Target, the PTS lactose/cellobiose transporter subunit IIA from Eubacteriales: MEKQNSLETELETFEDNVMALITNGGSAKSEYVKAIQYSREGKFEKANEIYENATKMYDQAHSVHFSMIGMENMVPRNQMESLLLIHAEDQLNSAETFKILYEEFKELYKMIRN

Starting antibody Fv, numbered sequentially along each chain: VH: EVQLVESGGGLVKPGGSLKLSCTASGFTFSSYDMSWVRQTPEKRLEWVAFINNNGVNKYYPDTVKGRFTISRDNAENTLYLQMSSLKSEDTAIYYCARHDKTILDYWGLGTTLTVSS VL: DIQMTQSPSSLSASLGGRVTITCKASQDVSKYLAWYQHKPGKGPRLLIHYASKLAPGIPSRFSGSGSGRDYSFSISNLEPEDVATYYCLQSYRGISFGAGTKLELK

Backbone model:
């Protein structure tokens, strides 16, 4: 009973963490792309608003990923958990990529308009 | 007011064991990830243990892995560090620290461990 | 592990002056970089998080900047209470600290 409840808590924690990474990472990526598009249109104040909001979502995903540092010692129990973790890592990396691209495109679009 | 109070430090011989405690108040302890950080005699800061809010995720750097165990009792608002196989290199001031997301936003005053022959 | 190289190891400056401390990470830490003040007998105090954002209650004479691997921290209008050791911390992957910078007044 006690061990079964502990295993259920570990599984729920893993699933919640992975879903939080996918959800917040994916949402942050989408908002960073939107911020790039507003920068292209010269709407830099609006783009910065969207960027700041996207960064909050990215920070949440990163915080969850940071907390999973100890779970690197836990072997995924099956192929589904392995695939979910890979997908979650892909979403986080993609969001980070578009965060960096926003910062570069913002400067490029500012230079073009001068 | 956020407060973190460490206790349990002392003088221990090499190979010995000691358990540190950290009592938390002024915030919902069970909602926060926690760490232990130590300051060596050379004034370097080192991250030595991590535990997430529900106690499922734990992390240790290689320097202490297998010798230190972090735990928490959310009902008692208390964080623990069980240390064993102590070495002279473990001599330090040990701080309990609270995570705000990834960073450490509040720290205790520290408790001193001395490992000496 | 991400190594943080903090410079200089010590500083001496006059009241009302300005100092700058740097940290270089061994890899990109994406602005997950914080600055702490540490005085003997006390716990470290968070000053700056996310490279440039002031922690609650921290005066604006403290500032931070940087991105990627290169980060800077400055104190303007130095006061006697600023005598302390300062550390950077990265939290992009795990936690790593700089070696610290001891600030003294002339």
């Amino acid at each position: 009973m006690e061990k079964q409840n502990s295993l259920e808590t570990e599984l729920e924690t893993f699933e919640d963490n992975v879903m939080a990474l996918i959800t917040n990472g994916g949402s942050a990526k989408s908002e960073y792309v939107k911020a790039i598009q507003y920068s292209r249109e010269g709407k830099f104040e609006k783009a910065n608003e969207i960027y700041e909001n996207a960064t909050k979502m990215y920070d949440q995903a990163h915080s969850v990923h940071f907390s999973m540092i100890g779970m690197e010692n836990m072997v995924p129990r099956n192929q589904m958990e392995s695939l979910l973790l890979i997908h979650a890592e892909d979403q986080l990396n993609s969001a980070e990529t578009f965060k960096i691209l926003y910062e570069e495109f913002k400067e490029l679009y500012k230079m073009i308009r001068n | 007011e956020v407060q973190l109070v460490e206790s349990g430090g002392g003088l221990v011989k090499p190979g010995g064991s000691l358990k540190l405690s950290c009592t938390a108040s002024g915030f919902t302890f069970s909602s926060y990830d926690m760490s232990w950080v130590r300051q060596t005699p050379e004034k370097r800061l080192e991250w030595v243990a991590f535990i997430n809010n529900n106690g499922v995720n734990k992390y240790y750097p290689d320097t202490v892995k297998g010798r230190f165990t972090i735990s928490r009792d959310n009902a008692e608002n208390t964080l623990y560090l069980q240390m064993s196989s102590l070495k002279s290199e473990d001599t330090a001031i040990y701080y309990c620290a609270r995570h705000d997301k990834t960073i450490l936003d509040y720290w205790g005053l520290g408790t001193t461990l001395t490992v000496s022959s | 592990d991400i190594q943080m190289t903090q410079s200089p190891s010590s500083l001496s400056a006059s009241l009302g002056g300005r100092v700058t401390i740097t940290c270089k990470a061994s890899q990109d830490v994406s602005k997950y970089l914080a600055w702490y003040q540490h005085k003997p007998g006390k716990g470290p105090r968070l000053l700056i998080h996310y490279a440039s954002k002031l922690a609650p209650g921290i005066p604006s004479r403290f500032s931070g900047s940087g991105s990627g691997r290169d980060y800077s921290f400055s104190i303007s209008n130095l006061e006697p209470e600023d005598v302390a050791t300062y550390y950077c911390l990265q939290s992009y992957r795990g936690i790593s600290f700089g070696a610290g910078t001891k600030l003294e007044l002339k």

All structures and outcomes here are model predictions, so experiments might show something different.

## VH N57L/Y59S

With VH N57L/Y59S, the binder may well bind far less avidly, according to the prediction. In CDR-H2 of the parent sequence, Asn57 hydrogen-bonds to the backbone of target Ser67 and touches Met71, while Tyr59 rests on target Ile69. Leucine cannot make that bond and serine covers little of an isoleucine, so either could be responsible. The variant has no reliable placement on the target.

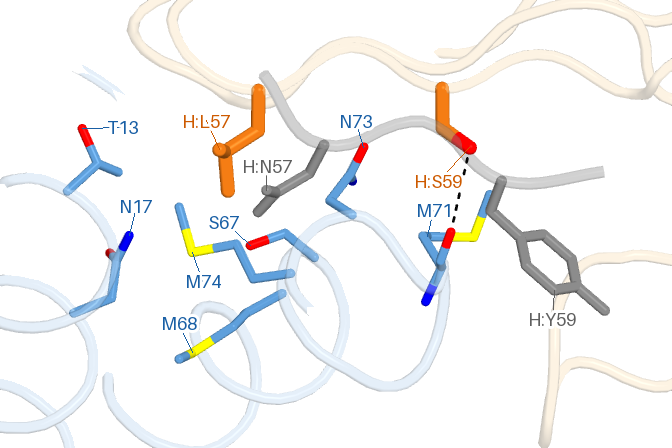
VH N57L/Y59S near target Ser67, Met68 and Met71, with old side chains gray, new ones orange and target residues blue. Each close-up shows one of several predicted models, with close polar atoms joined by dashes; the text follows the consensus of the predictions, so the two can differ.

## VH F50M/VL Y50F

The predicted outcome of VH F50M/VL Y50F is a large loss of binding. VH Phe50 in CDR-H2 lies against target Phe66, Ser67 and Ile69, where flexible methionine may be a poor replacement for a flat ring. In CDR-L2, phenylalanine removes the hydroxyl linking VL Tyr50 to target Lys99. No clear binding mode emerges.

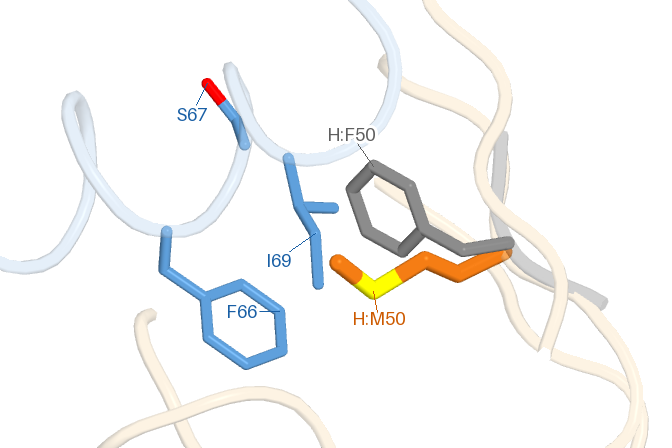
VH F50M laid onto the parent's pose, with target Phe66, Ser67 and Ile69.

## VH N57S/VL I95L

Upon VH N57S/VL I95L, the complex is predicted to form much less readily. Serine shortens the VH side chain that bonds to target Ser67, though it remains polar. In CDR-L3, leucine moves the branch point of Ile95, which may spoil its fit against target Phe66. The variant's position is too uncertain to tell these effects apart.

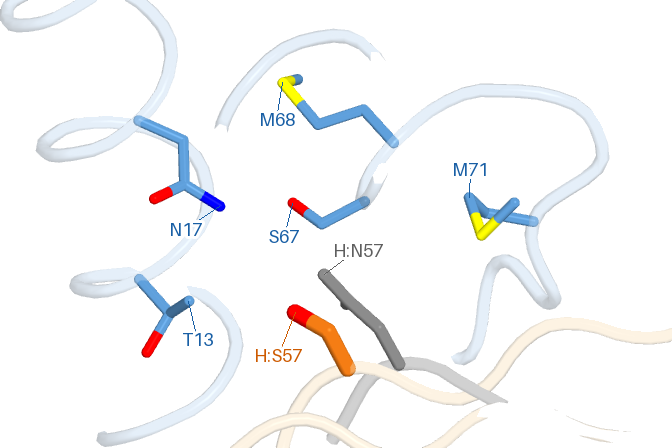
VH N57S with target Ser67, Met68 and Met71.

## VH T102S/VL S30H

The modelled interaction of VH T102S/VL S30H gains strength over the parent sequence. In CDR-H3, Ser102 keeps threonine's contact with target Phe66 despite losing a methyl group. In CDR-L1, His30 lies against target Glu96, replacing the hydrogen bond from Ser30.

Elsewhere, VH Lys101 gains a salt bridge to target Asp59, and VL Arg93 now meets target His65. These additions may explain the gain, though neither substitution can be credited alone. Both are carried forward.

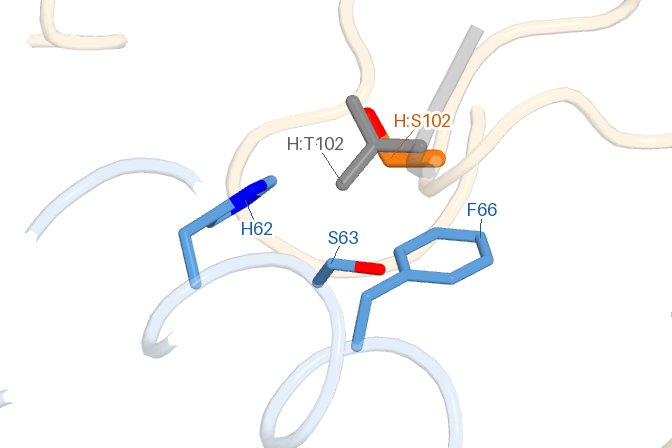
VH T102S with target His62, Ser63 and Phe66.

## VH N53D/VL S91T

VH N53D/VL S91T is expected to weaken binding sharply. VH Asn53 has no consistent target contact, and aspartate adds a negative charge to CDR-H2. VL Ser91 in CDR-L3 bonds to target His62 through its backbone, which threonine's branching might displace. The variant cannot be placed reliably, and the parent's contacts offer no firm explanation.

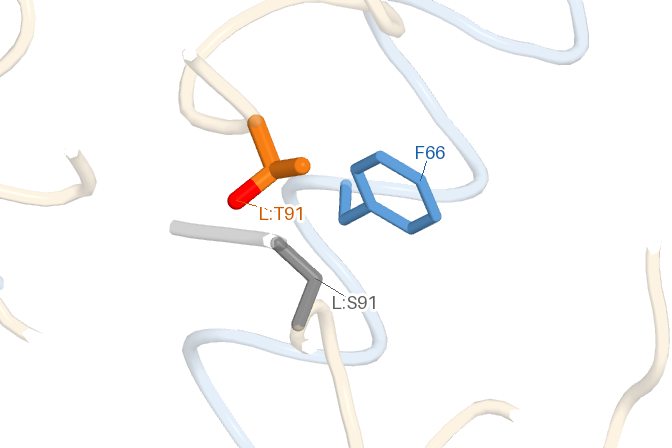
VL S91T with target Phe66.

## VH N54S/VL Y32L

For VH N54S/VL Y32L, predicted binding suffers badly. In the current parent sequence, VH Asn54 only grazes target Thr13. VL Tyr32 in CDR-L1 does more, lying against target Tyr58 and His62 and hydrogen-bonding to Asp59. Leucine has neither ring nor hydroxyl, making it the likelier cause, although the variant's own contacts are unresolved.

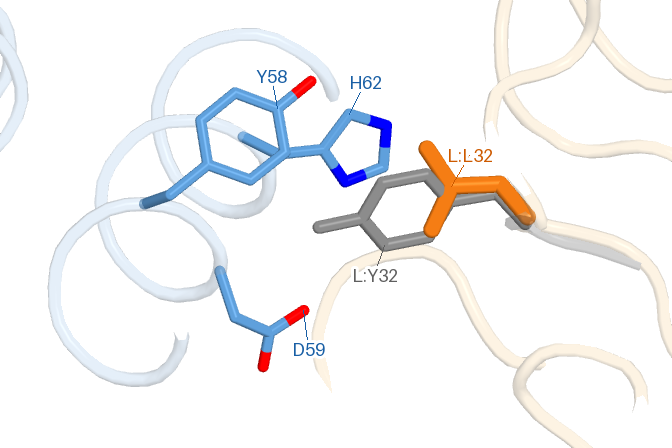
VL Y32L laid onto the parent's pose, with target Tyr58, Asp59 and His62.

## VL Y32F/Y50F

With VL Y32F/Y50F, the binder may well hold the target far less avidly, as modelled. Both rings remain, but the hydroxyls that bond to target Asp59 and Lys99 are gone, and no dependable pose is found. This suggests that at least one hydroxyl matters on this charged part of the target.

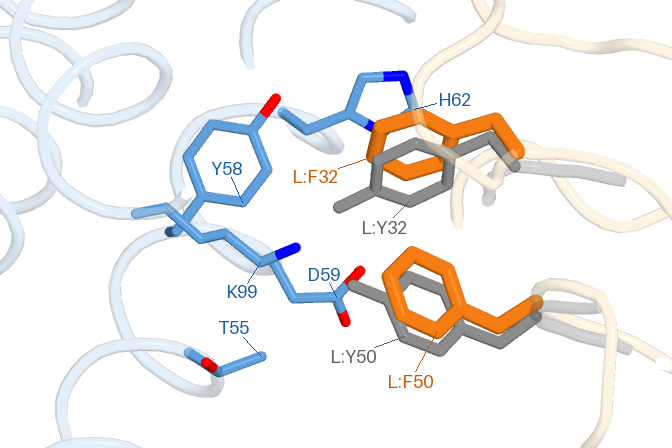
VL Y32F/Y50F laid onto the parent's pose, with target Tyr58, Asp59, His62 and Lys99.

## VH D33Y/VL R93G

The computed outcome of VH D33Y/VL R93G is a steep loss of binding. VH Asp33 in CDR-H1 just brushes target Ser67, and a bulky tyrosine may crowd that spot. Glycine removes the VL Arg93 side chain from target His65 and may loosen CDR-L3. The model settles on no clear arrangement.

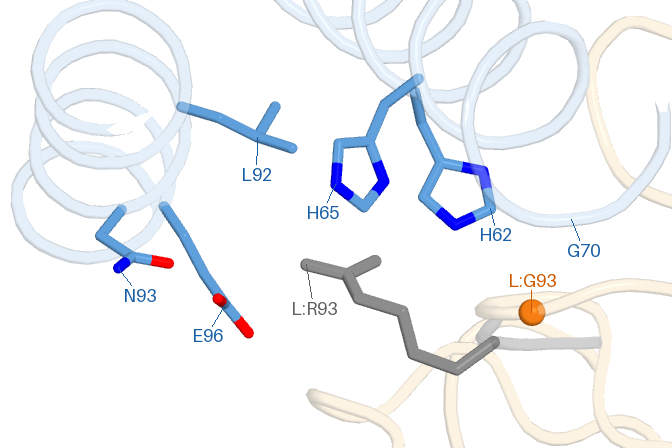
VL R93G with target His62, His65, Asn93 and Glu96.

## VH Y59I/VL S91T

Upon VH Y59I/VL S91T, the modelled complex forms far less readily, with no trustworthy pose. VH Tyr59 covers target Ile69 and Gly70; isoleucine is hydrophobic but lacks the ring's reach. VL S91T, beside the backbone bond to target His62, now features in a second unfavorable pair, so it could equally be the cause.

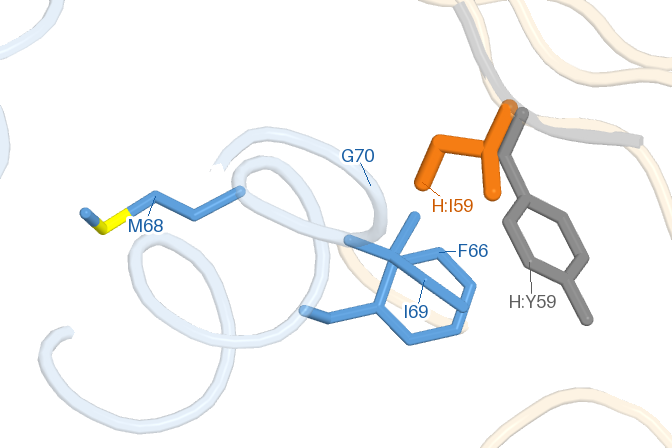
VH Y59I laid onto the parent's pose, with target Phe66, Ile69 and Gly70.

## VH N57S/VL G94D

The interaction made by VH N57S/VL G94D is predicted to gain strength over the parent sequence. VH Ser57 keeps the bond to the target Ser67 backbone and the contact with Met71, while its other backbone partner shifts from Ile69 to Gly70. A short hydroxyl side chain seems to suit these exposed backbone groups. VL Asp94 in CDR-L3, like glycine, only skims target Phe66 and Ile69, and VL Tyr50 loses its bond to target Lys99.

The contacts do not clearly explain the gain. Since N57S is tolerated here, VL I95L becomes the stronger suspect in their earlier pairing, although the parent sequence differs. Both new substitutions are carried forward.

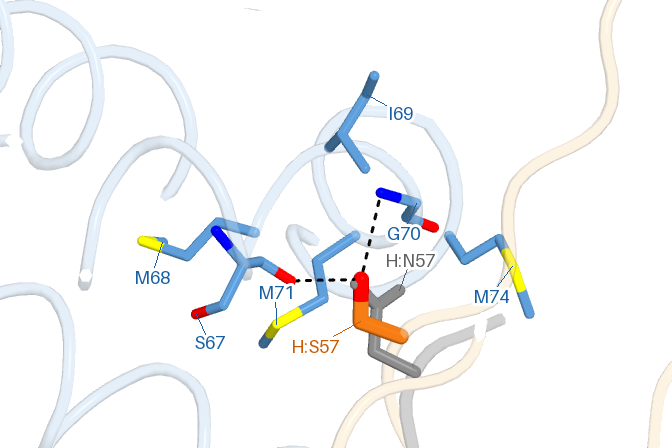
VH N57S with target Ser67, Ile69, Gly70 and Met71.

## VH S102H/VL D94R

VH S102H/VL D94R is expected to weaken binding greatly. VH His102 keeps the contact with target Phe66 and reaches His62, while VL Tyr92 stops resting against that histidine. VL Arg94 reverses the charge and only brushes target Phe66. The larger residue at VH 102 may disturb the fit around target His62, but the arginine could also contribute.

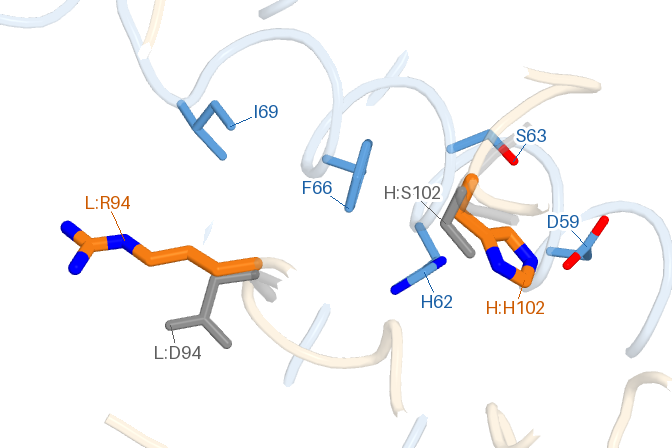
VH S102H/VL D94R with target His62, Phe66 and Ile69.

## VH Y59N/VL S91D

As for VH Y59N/VL S91D, computed binding suffers heavily, and the binder's placement is unclear. Asparagine puts a small polar group where VH Tyr59 covers hydrophobic target Ile69. Aspartate brings a charge beside the VL Ser91 backbone bond to target His62, where it may be hard to accommodate.

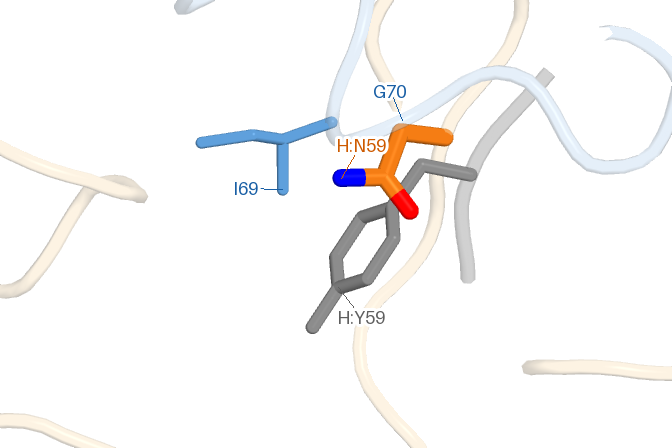
VH Y59N with target Ile69 and Gly70.

## VH Y59V/S102E

With VH Y59V/S102E, the binder may well bind much less avidly, the prediction suggests. Valine is probably too short to replace tyrosine on target Ile69, and glutamate places a long, charged side chain next to target Phe66. No convincing pose is available to separate the two.

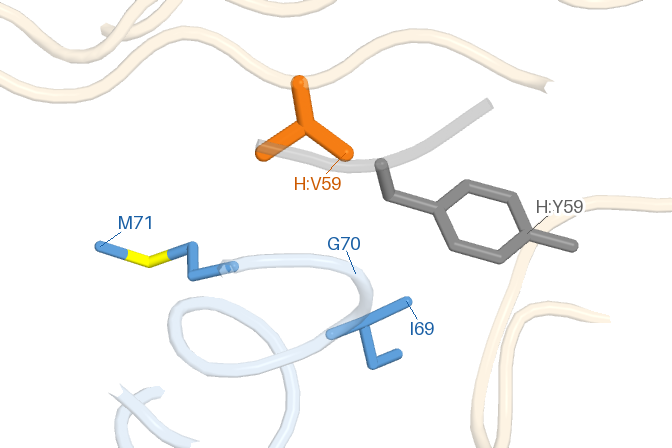
VH Y59V with target Ile69, Gly70 and Met71.

## VL Y32P/R93W

The expected outcome of VL Y32P/R93W is a major loss of binding. Proline removes the ring and hydroxyl that engage target Tyr58, Asp59 and His62, and may bend CDR-L1. VL Arg93 by now both touches target His65 and bonds to Asn93, a reach that rigid tryptophan is unlikely to match. The variant's contacts remain undetermined.

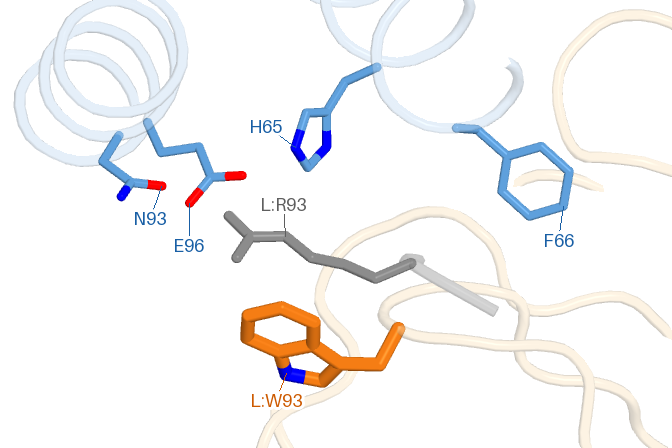
VL R93W laid onto the parent's pose, with target His65, Phe66, Asn93 and Glu96.

## VH D33S/VL Y32S

Upon VH D33S/VL Y32S, the complex is predicted to form far less readily and has no well-defined geometry. VH Asp33 has only a glancing contact with target Ser67 to lose. VL Ser32 retains a hydroxyl, but is probably too short to reach target Asp59 or cover Tyr58 and His62.

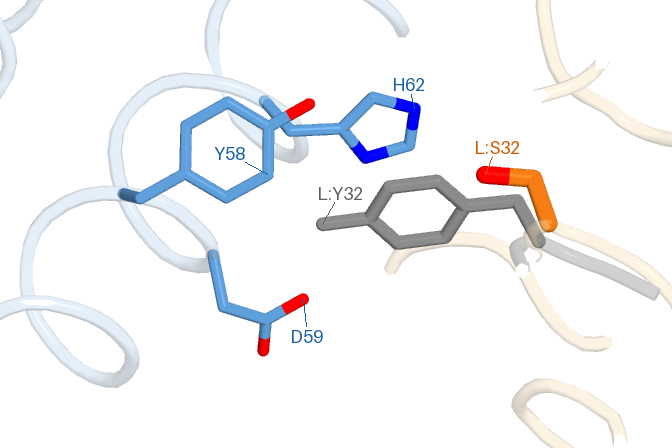
VL Y32S laid onto the parent's pose, with target Tyr58, Asp59 and His62.

## What the predictions favor

The best design carries VH N57S/T102S and VL S30H/G94D: VH: EVQLVESGGGLVKPGGSLKLSCTASGFTFSSYDMSWVRQTPEKRLEWVAFINNNGVSKYYPDTVKGRFTISRDNAENTLYLQMSSLKSEDTAIYYCARHDKSILDYWGLGTTLTVSS VL: DIQMTQSPSSLSASLGGRVTITCKASQDVHKYLAWYQHKPGKGPRLLIHYASKLAPGIPSRFSGSGSGRDYSFSISNLEPEDVATYYCLQSYRDISFGAGTKLELK

It is predicted to bind far better than the start, with a confidently modelled interface.

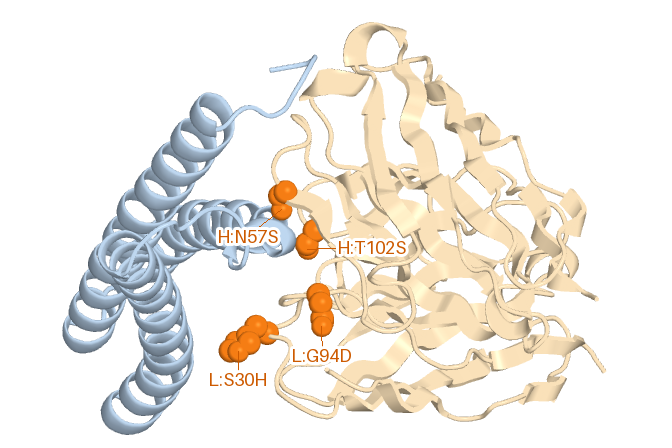
The whole final complex, with the target pale blue, the binder pale orange and side chains that differ from the start as orange spheres.

The predictions favor aromatic and hydrophobic cover for target Phe66 and Ile69, supplied by VH Trp47, Phe50, Tyr59 and His99 and VL Ile95. Small polar residues fit alongside: VH Ser57 against the target backbone and VH Ser102 against Phe66. VH Asn54 and Val56 extend the interface to target Thr13.

Around target His62, the favored side chains combine packing with hydrogen bonding. VL Tyr32 bonds to target Asp59 and VL Tyr92 to Glu96, while the backbones of VL Ser91 and Tyr92 hold His62 itself. Long basic residues also suit this face, with VH Lys101 pairing with target Asp59 and VL Arg93 reaching His65 and Asn93. VL Lys31 remains near target Lys99, a possible repulsion.

The results argue against replacing VL Tyr32, Ser91 or Arg93, removing the ring at VH 59, or putting a large or charged residue at VH 102. Every variant contains two substitutions, so these preferences are inferred from pairs.